Side-chain substitutions in a minibinder against an SMP-30/Gluconolactonase/LRE-like protein

The target was the SMP-30/Gluconolactonase/LRE-like region domain-containing protein from Pseudomonadota.

Target sequence: MPVAIDLLPAGVAGLGESPLWDHRSERLYWVDSIAPEILSSDAEGGDVRRWTLEQPVGSIGLASDGLIAALADGFYRFDPESGGVEAIAHPVMAPATRLNDGKADRHGRFLTASMRTGYDDDAGALFRLDADGGWAEIERGVAIGNAISFSPDGATLYFADSLDGHLRRYRYDVESGVIGPREDLVDCREQGSGPDGATVDSEGRIWAALVLAQAVACYSPQGKLLRSIPLPLPFPSCPAFGGPNLDTLYLTSIANSGHRLVADHPDAGRITAIRGLDARGIAEGVYA

Starting binder sequence: MTAAQLNVMIARAAISVNTAIHELGVNVPFTEEEKRVIDEAMKAVNKGTKLEYTEEELERILEILKEMKRKLVKAYEEKLAREGRQ

In silico complex, binder last:
Amino acid sequence: MPVAIDLLPAGVAGLGESPLWDHRSERLYWVDSIAPEILSSDAEGGDVRRWTLEQPVGSIGLASDGLIAALADGFYRFDPESGGVEAIAHPVMAPATRLNDGKADRHGRFLTASMRTGYDDDAGALFRLDADGGWAEIERGVAIGNAISFSPDGATLYFADSLDGHLRRYRYDVESGVIGPREDLVDCREQGSGPDGATVDSEGRIWAALVLAQAVACYSPQGKLLRSIPLPLPFPSCPAFGGPNLDTLYLTSIANSGHRLVADHPDAGRITAIRGLDARGIAEGVYA
Amino acid sequence: MTAAQLNVMIARAAISVNTAIHELGVNVPFTEEEKRVIDEAMKAVNKGTKLEYTEEELERILEILKEMKRKLVKAYEEKLAREGRQ
Repeated sequence: MPVAIDLLPAGVAGLGESPLWDHRSERLYWVDSIAPEILSSDAEGGDVRRWTLEQPVGSIGLASDGLIAALADGFYRFDPESGGVEAIAHPVMAPATRLNDGKADRHGRFLTASMRTGYDDDAGALFRLDADGGWAEIERGVAIGNAISFSPDGATLYFADSLDGHLRRYRYDVESGVIGPREDLVDCREQGSGPDGATVDSEGRIWAALVLAQAVACYSPQGKLLRSIPLPLPFPSCPAFGGPNLDTLYLTSIANSGHRLVADHPDAGRITAIRGLDARGIAEGVYA
Repeated sequence: MTAAQLNVMIARAAISVNTAIHELGVNVPFTEEEKRVIDEAMKAVNKGTKLEYTEEELERILEILKEMKRKLVKAYEEKLAREGRQ
């Protein structure tokens, strides 16, 4: 078996999410959504840095001069050098929601979805933040927005509501950021879990964390299950490709998401690294 | 729906019920059947295992969990009304 699966020694997150490889600095970033913290390390989990935030953090992405962070109420620039946080925009959000998963597109925009923090399964939405700081709500009626990812050419958007359990596909107009109609690509419940986070590799395959199935699944662009990899930790939350050659798949995991998912495993909340997949990621998009 | 799809829906419903029990601060007198259902479903979630029932039985379990959630939410809304926090 050429596949190697290891745990990074890097710090434990209670609610690990949003792993992000910054190819510019060769650093891995991720978050603990409810601690709340941004963390970083080198590719092997060494040289750990962490920053405490003032709001829950759903996701992070690359920005032209640092990172962008989706915090509970909006979009912020984050400077890893100073730890500084500066607001960009606050979309109009339903009560009892917070921003969750997010991903930069390939044209300088940042998409993020919200999730309900109460019990209204329709309260969440998908938002687009444009390069000029303007925003739009581009989808609605979700409980737990997740799996935001883009095809290699940037012209296909993937998205999910983890409660609904379908990985969706949309045409994505790269010039305007306007989406086409929803298509349900895969019912991931057939593999034992709705999807949490997802990423797309250089061949266009979609890698999705199956949080309730303790696995990461790989789907073709047409929705065929190509591969399922059992993982060593419960509640894997989000994959990202990284490392100097973009050929390591990192997965965050959940130790405790506040009585929703609570792992009984001594290493829960650590990052899993998978090598030898015969797969490469794509450099992350950069918010302008 | 298949048994695999039903098991995922049951897992999500059970997580929602268990969260509400711990977070909402209400006391709902559940039946013995309801107690068995939530206990068994949460054990399966925590162990990463499936419930081994027929599709008809799984559909019944899912309906029980949904009704438990409705009872918890109703009790919570009544609590807020008494406390003037609506």

Every structure and binding effect described here was predicted by computation, not measured.

Step 1. Alanine in place of Gln5 and tyrosine in place of Arg12 were tried in the binder's first helix. Gln5 had hydrogen-bonded to target Asp187 and touched Arg189, while Arg12 had rested against target Leu163 and Leu212. Predicted affinity was far higher than at the start, and this design became the running best. Ala5 only grazed the target, but Tyr12 kept both leucines and added target Ser162 and Gly194, hydrogen-bonding to the glycine's backbone. Binder Glu23 also gained a salt bridge to target Arg260. An aromatic ring probably suited the leucine patch better than a charge, although neither substitution was tested alone.

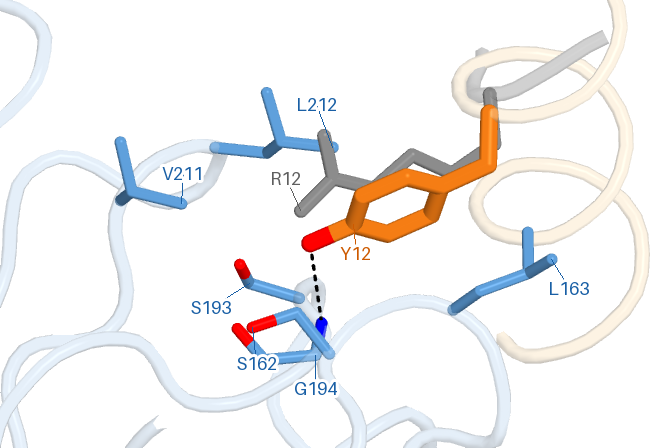
Tyrosine (orange) in place of binder Arg12 (gray), with target residues in blue, including Ser162, Leu163, Gly194 and Leu212. Each close-up shows one of several predicted models, with close polar atoms joined by dashes; the discussion ignores those that don't recur across predictions.

Step 2. The binder's third helix received arginine in place of Lys69, which had lain against target Tyr119, hydrogen-bonded to its backbone and formed a salt bridge with Asp121. Predicted binding was improved, and the substitution joined the running best. Arg69 kept all those contacts, despite approaching the positive charge of target Arg116. Its broad, flat guanidinium group may have fitted the tyrosine and aspartate better, though contacts elsewhere shifted too, and binder Tyr12 lost its hydrogen bond.

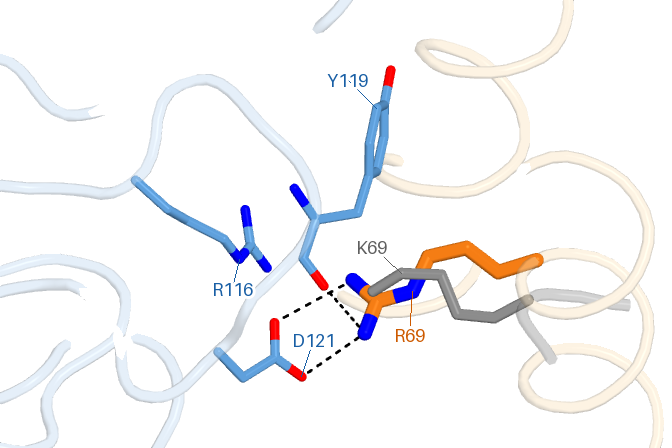
Arginine in place of binder Lys69, with target Arg116, Tyr119 and Asp121.

Step 3. The binder took glutamate in place of Thr19 and asparagine in place of Glu23. Both old residues had met target Arg260, Glu23 through a salt bridge, and Glu23 had also hydrogen-bonded to target Tyr119. Predicted binding was essentially unchanged, so the running best stood. Asn23 made little contact, while Glu19 took over the salt bridge, perhaps offsetting the loss.

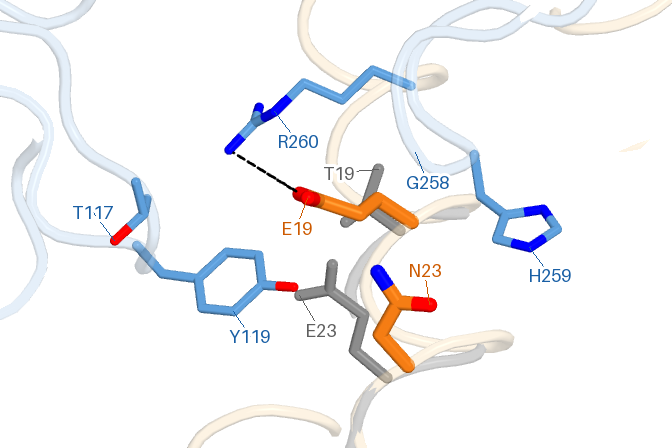
Glutamate and asparagine in place of binder Thr19 and Glu23, with target Tyr119, His259 and Arg260.

Step 4. Lysine was put in place of binder Ala20, which had sat against target Tyr119. The variant came out behind the running best in the prediction and was dropped. Lys20 kept the tyrosine contact and paired with target Asp121, but it also neared target Arg116. Charge repulsion or added bulk may have outweighed the new salt bridge.

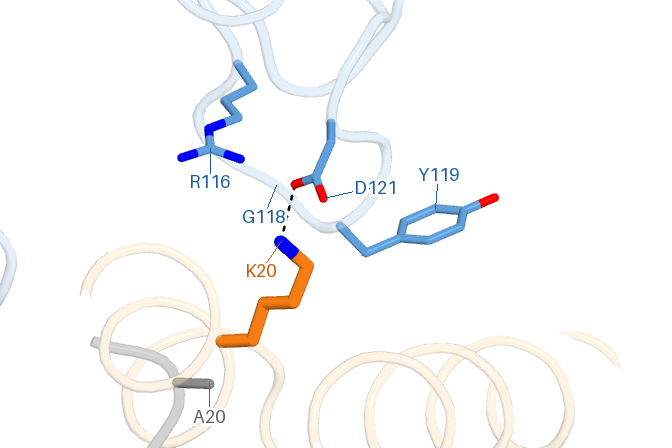
Lysine in place of binder Ala20, with target Arg116, Tyr119 and Asp121.

Step 5. This step combined lysine in place of binder Val8 with asparagine in place of His22. The valine had nestled against target Arg189, Gly192 and Ser193, and the histidine against target His259. Predicted affinity was far lower, and the pair was discarded. The binder could not be placed reliably, leaving no contacts to interpret. A positive charge beside target Arg189 was a plausible but unproven cause.

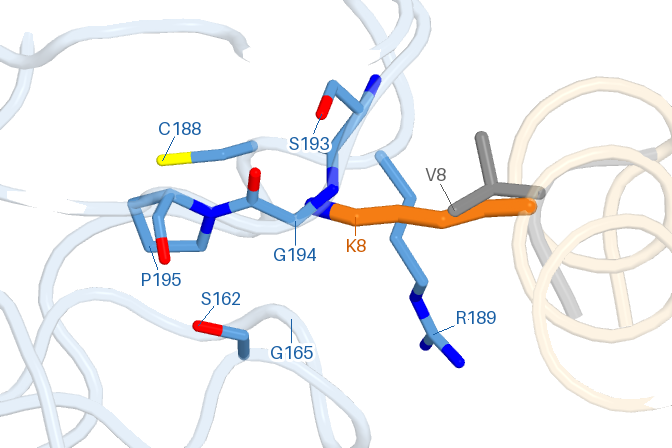
Lysine in place of binder Val8, overlaid on the earlier design's pose, with target Arg189, Ser193 and Gly194.

Step 6. Glutamate went in place of Thr2, a binder loop residue that had touched and hydrogen-bonded to target Glu190. The substitution was predicted to be harmless but was not kept. Glu2 lost the bond and brought a like charge near target Glu190, suggesting that this loop contact mattered little.

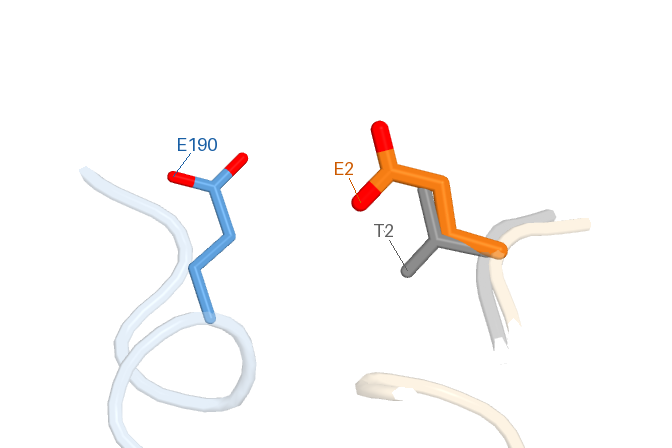
Glutamate in place of binder Thr2, with target Glu190.

Step 7. Lysine was tried in place of binder His22, which had leaned on target His259. The variant scored about level with the running best, which stayed. Lys22 only brushed that histidine, binder Asn18 lost its hydrogen bond to the same residue's backbone, and binder Glu23 lost its salt bridge. These contacts therefore appeared dispensable.

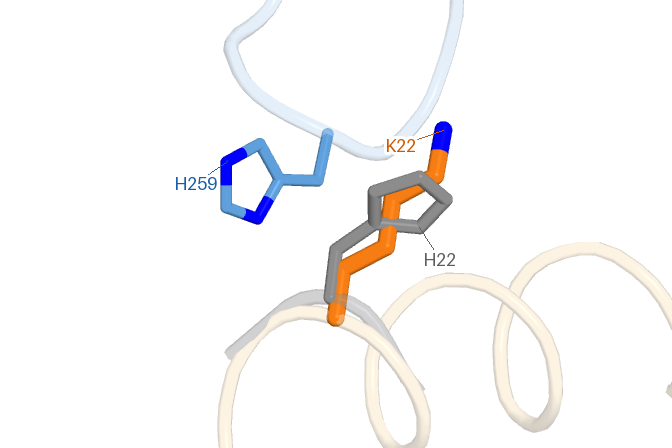
Lysine in place of binder His22, with target His259.

Step 8. The binder received tyrosine in place of Thr19, a neighbor of target Arg260. Predicted affinity hardly moved, and the running best was retained. Tyr19 reached target Tyr119 and His259 as well as Arg260, but binder Asn18, His22 and Glu23 each lost a contact. Gains and losses may have cancelled, or all may have been minor.

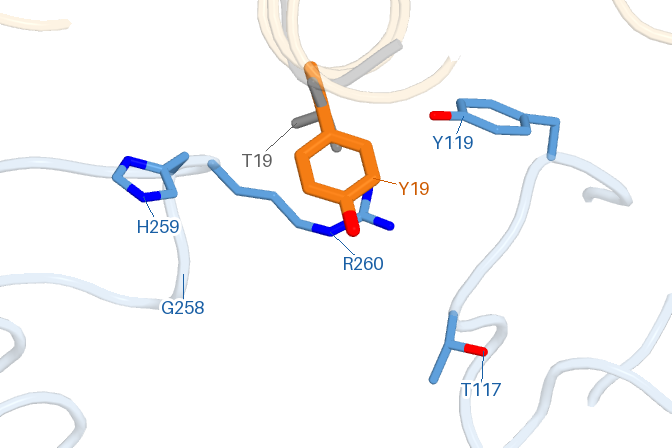
Tyrosine in place of binder Thr19, with target Tyr119, His259 and Arg260.

Step 9. Leucine in place of binder His22 again altered the side chain facing target His259. Predicted binding was about the same, and the substitution was left out. Leu22 preserved that contact, while binder Asn18 lost its hydrogen bond. Position 22 apparently had no particular need for a histidine ring.

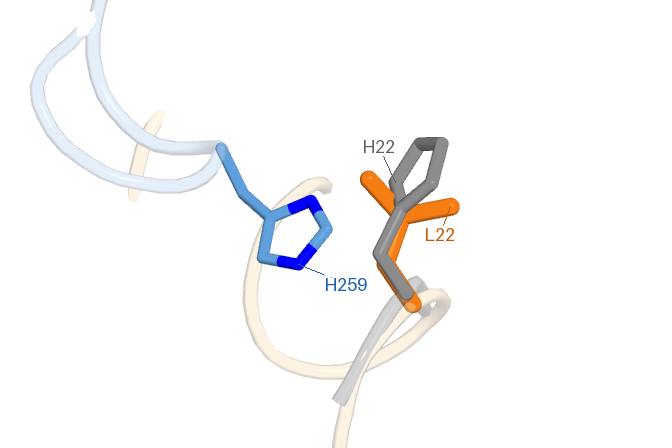
Leucine in place of binder His22, with target His259.

Step 10. Methionine was put in place of binder Thr19, which had rested on target Arg260. The prediction showed no real difference, so threonine remained. Met19 touched target Tyr119 and Arg260, and binder Glu23 lost its salt bridge. As with tyrosine, a longer reach here seemed to bring no net benefit.

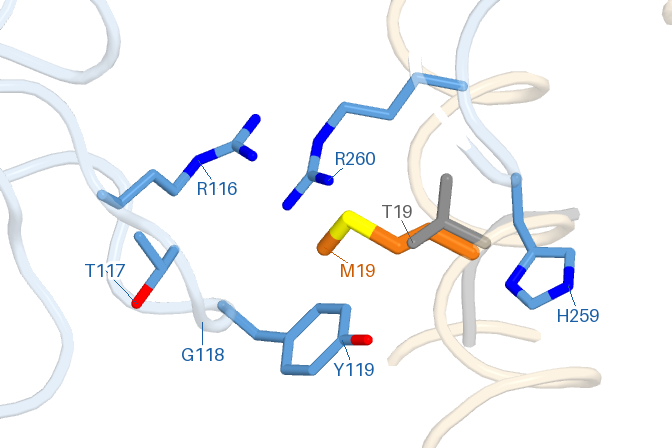
Methionine in place of binder Thr19, with target Tyr119, His259 and Arg260.

Step 11. The binder took glycine in place of Asn18 and methionine in place of Glu23. Asn18 had hydrogen-bonded to the backbone of target His259, and Glu23 had made polar contacts with target Tyr119 and Arg260. The pair scored far below the running best and was rejected. Gly18 had no lasting contact, and Met23 lay against target His259. Since the old contacts had been lost harmlessly in other steps, glycine may have destabilized the helix, though its effect could not be separated from methionine's.

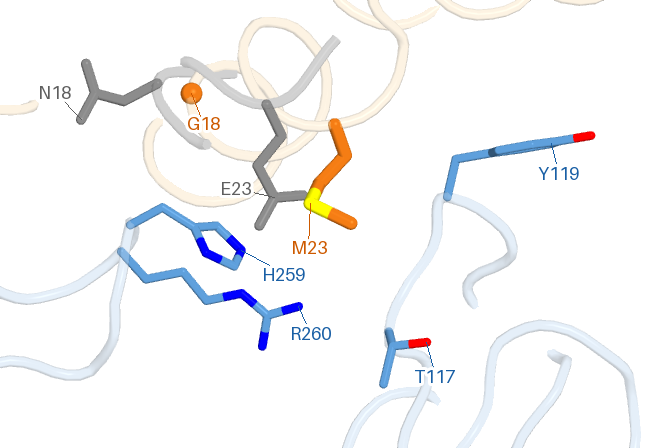
Glycine and methionine in place of binder Asn18 and Glu23, with target Tyr119, His259 and Arg260.

Step 12. Lysine in place of binder Thr2 accompanied tyrosine in place of Ala20. The old residues had touched target Glu190 and Tyr119, respectively. Predicted binding was reduced, and neither substitution was kept. Lys2 found no stable partner, while Tyr20 met target Tyr119 and binder Leu24 lost contact with it. Given steps 4 and 6, crowding at position 20 seemed the likelier cause, but it was not isolated.

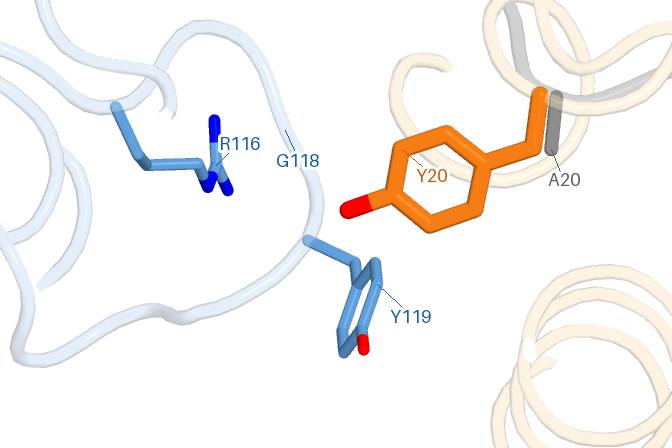
Tyrosine in place of binder Ala20, with target Arg116, Gly118 and Tyr119.

Step 13. Lysine went in place of binder Tyr12, which had contacted target Ile144, Ser162, Leu163, Gly194 and Leu212. The design came out far behind in the prediction and was set aside. No trustworthy bound arrangement emerged. A flexible, charged chain was presumably a poor replacement for a ring on this largely nonpolar patch.

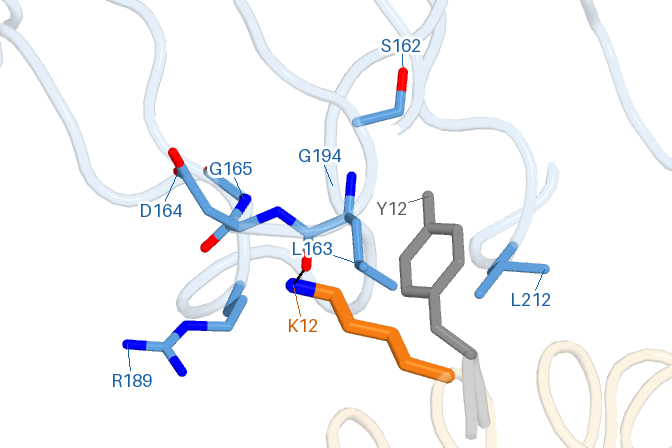
Lysine in place of binder Tyr12, with target Ser162, Leu163, Gly194 and Leu212.

Step 14. The binder received glutamine in place of Ala4, which had touched target Glu190, and isoleucine in place of Met9, which had skimmed target Arg189. Predicted affinity was lower, so the running best stood. Gln4 hydrogen-bonded to that glutamate's backbone and Ile9 settled against the arginine, while binder Thr2 and Ala5 lost their packing with the same residues. This exchange did not clearly explain the decline.

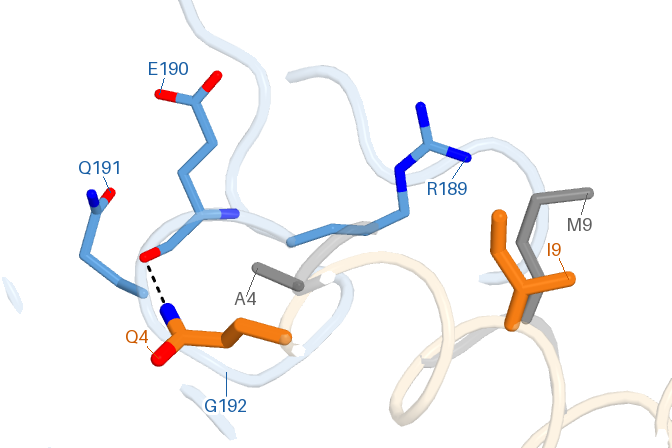
Glutamine and isoleucine in place of binder Ala4 and Met9, with target Arg189 and Glu190.

Step 15. Glutamate in place of binder Tyr12 was paired with serine in place of Val73. The tyrosine had covered the patch around target Leu163 and Leu212, and the valine had touched target Tyr119. The pair was predicted to be very harmful and was dropped. Glu12 retained only target Leu163, and Ser73 made no persistent contact. Lost nonpolar packing at either site, or both, was probably responsible.

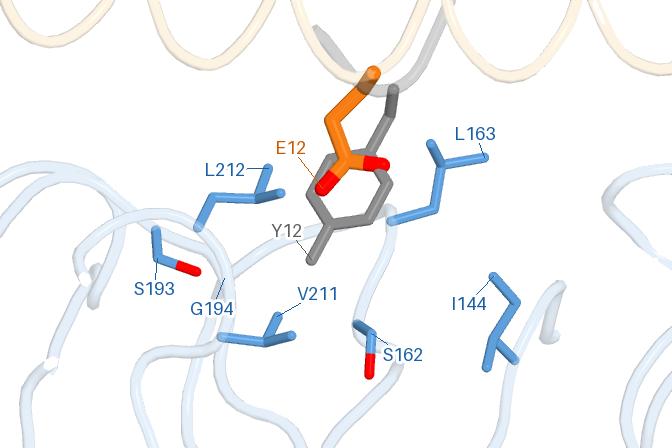
Glutamate in place of binder Tyr12, with target Ile144, Leu163 and Leu212.

Step 16. The binder took proline in place of Thr19 and valine in place of Leu24, residues that had lain against target Arg260 and Tyr119, respectively. Predicted binding was greatly reduced, and neither was adopted. Pro19 touched target His259 and Arg260, while Val24 scarcely reached the tyrosine. Because position 19 had tolerated other residues, helix distortion by proline was a likely cause, although the shorter valine may have contributed.

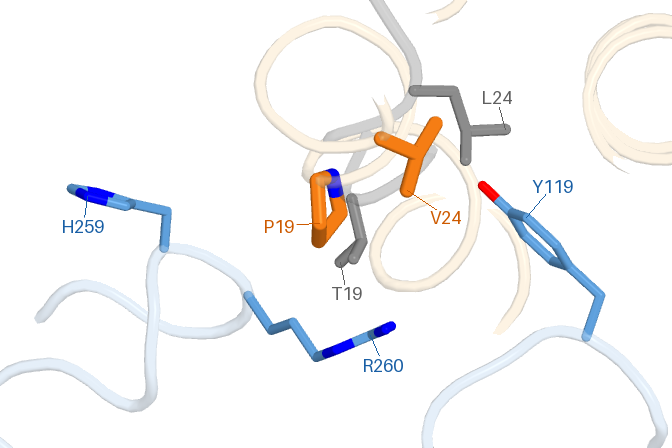
Proline and valine in place of binder Thr19 and Leu24, with target Tyr119, His259 and Arg260.

The best design overall came from step 2. It carried Ala5, Tyr12 and Arg69, had a confidently modelled interface, and scored far above the start in the prediction.

Final binder sequence: MTAAALNVMIAYAAISVNTAIHELGVNVPFTEEEKRVIDEAMKAVNKGTKLEYTEEELERILEILKEMRRKLVKAYEEKLAREGRQ

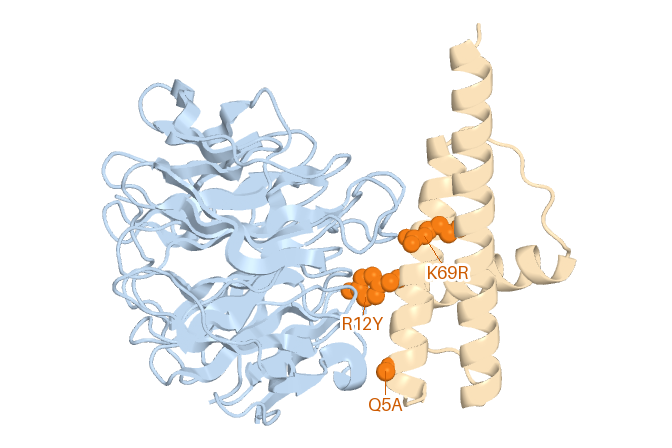
The final complex, with the target in pale blue, the binder in pale orange and the side chains that differ from the start as orange spheres.

Against this target, the predictions most clearly favored tyrosine at binder position 12, on the patch formed by target Ile144, Leu163 and Leu212. They also preferred arginine to lysine at position 69, beside target Tyr119 and Asp121. The best design surrounded that target tyrosine with a small Ala20 and nonpolar Leu24 and Val73, and set compact Ala4, Ala5 and Val8 against the target stretch from Arg189 to Ser193, though most of these were tested only in paired substitutions. Binder positions 2, 19, 22 and 23 accepted some changes without gain. The predictions argued against a charge at position 12 and large residues at position 20 and, less certainly, against lysine at position 8 and glycine or proline within the first helix.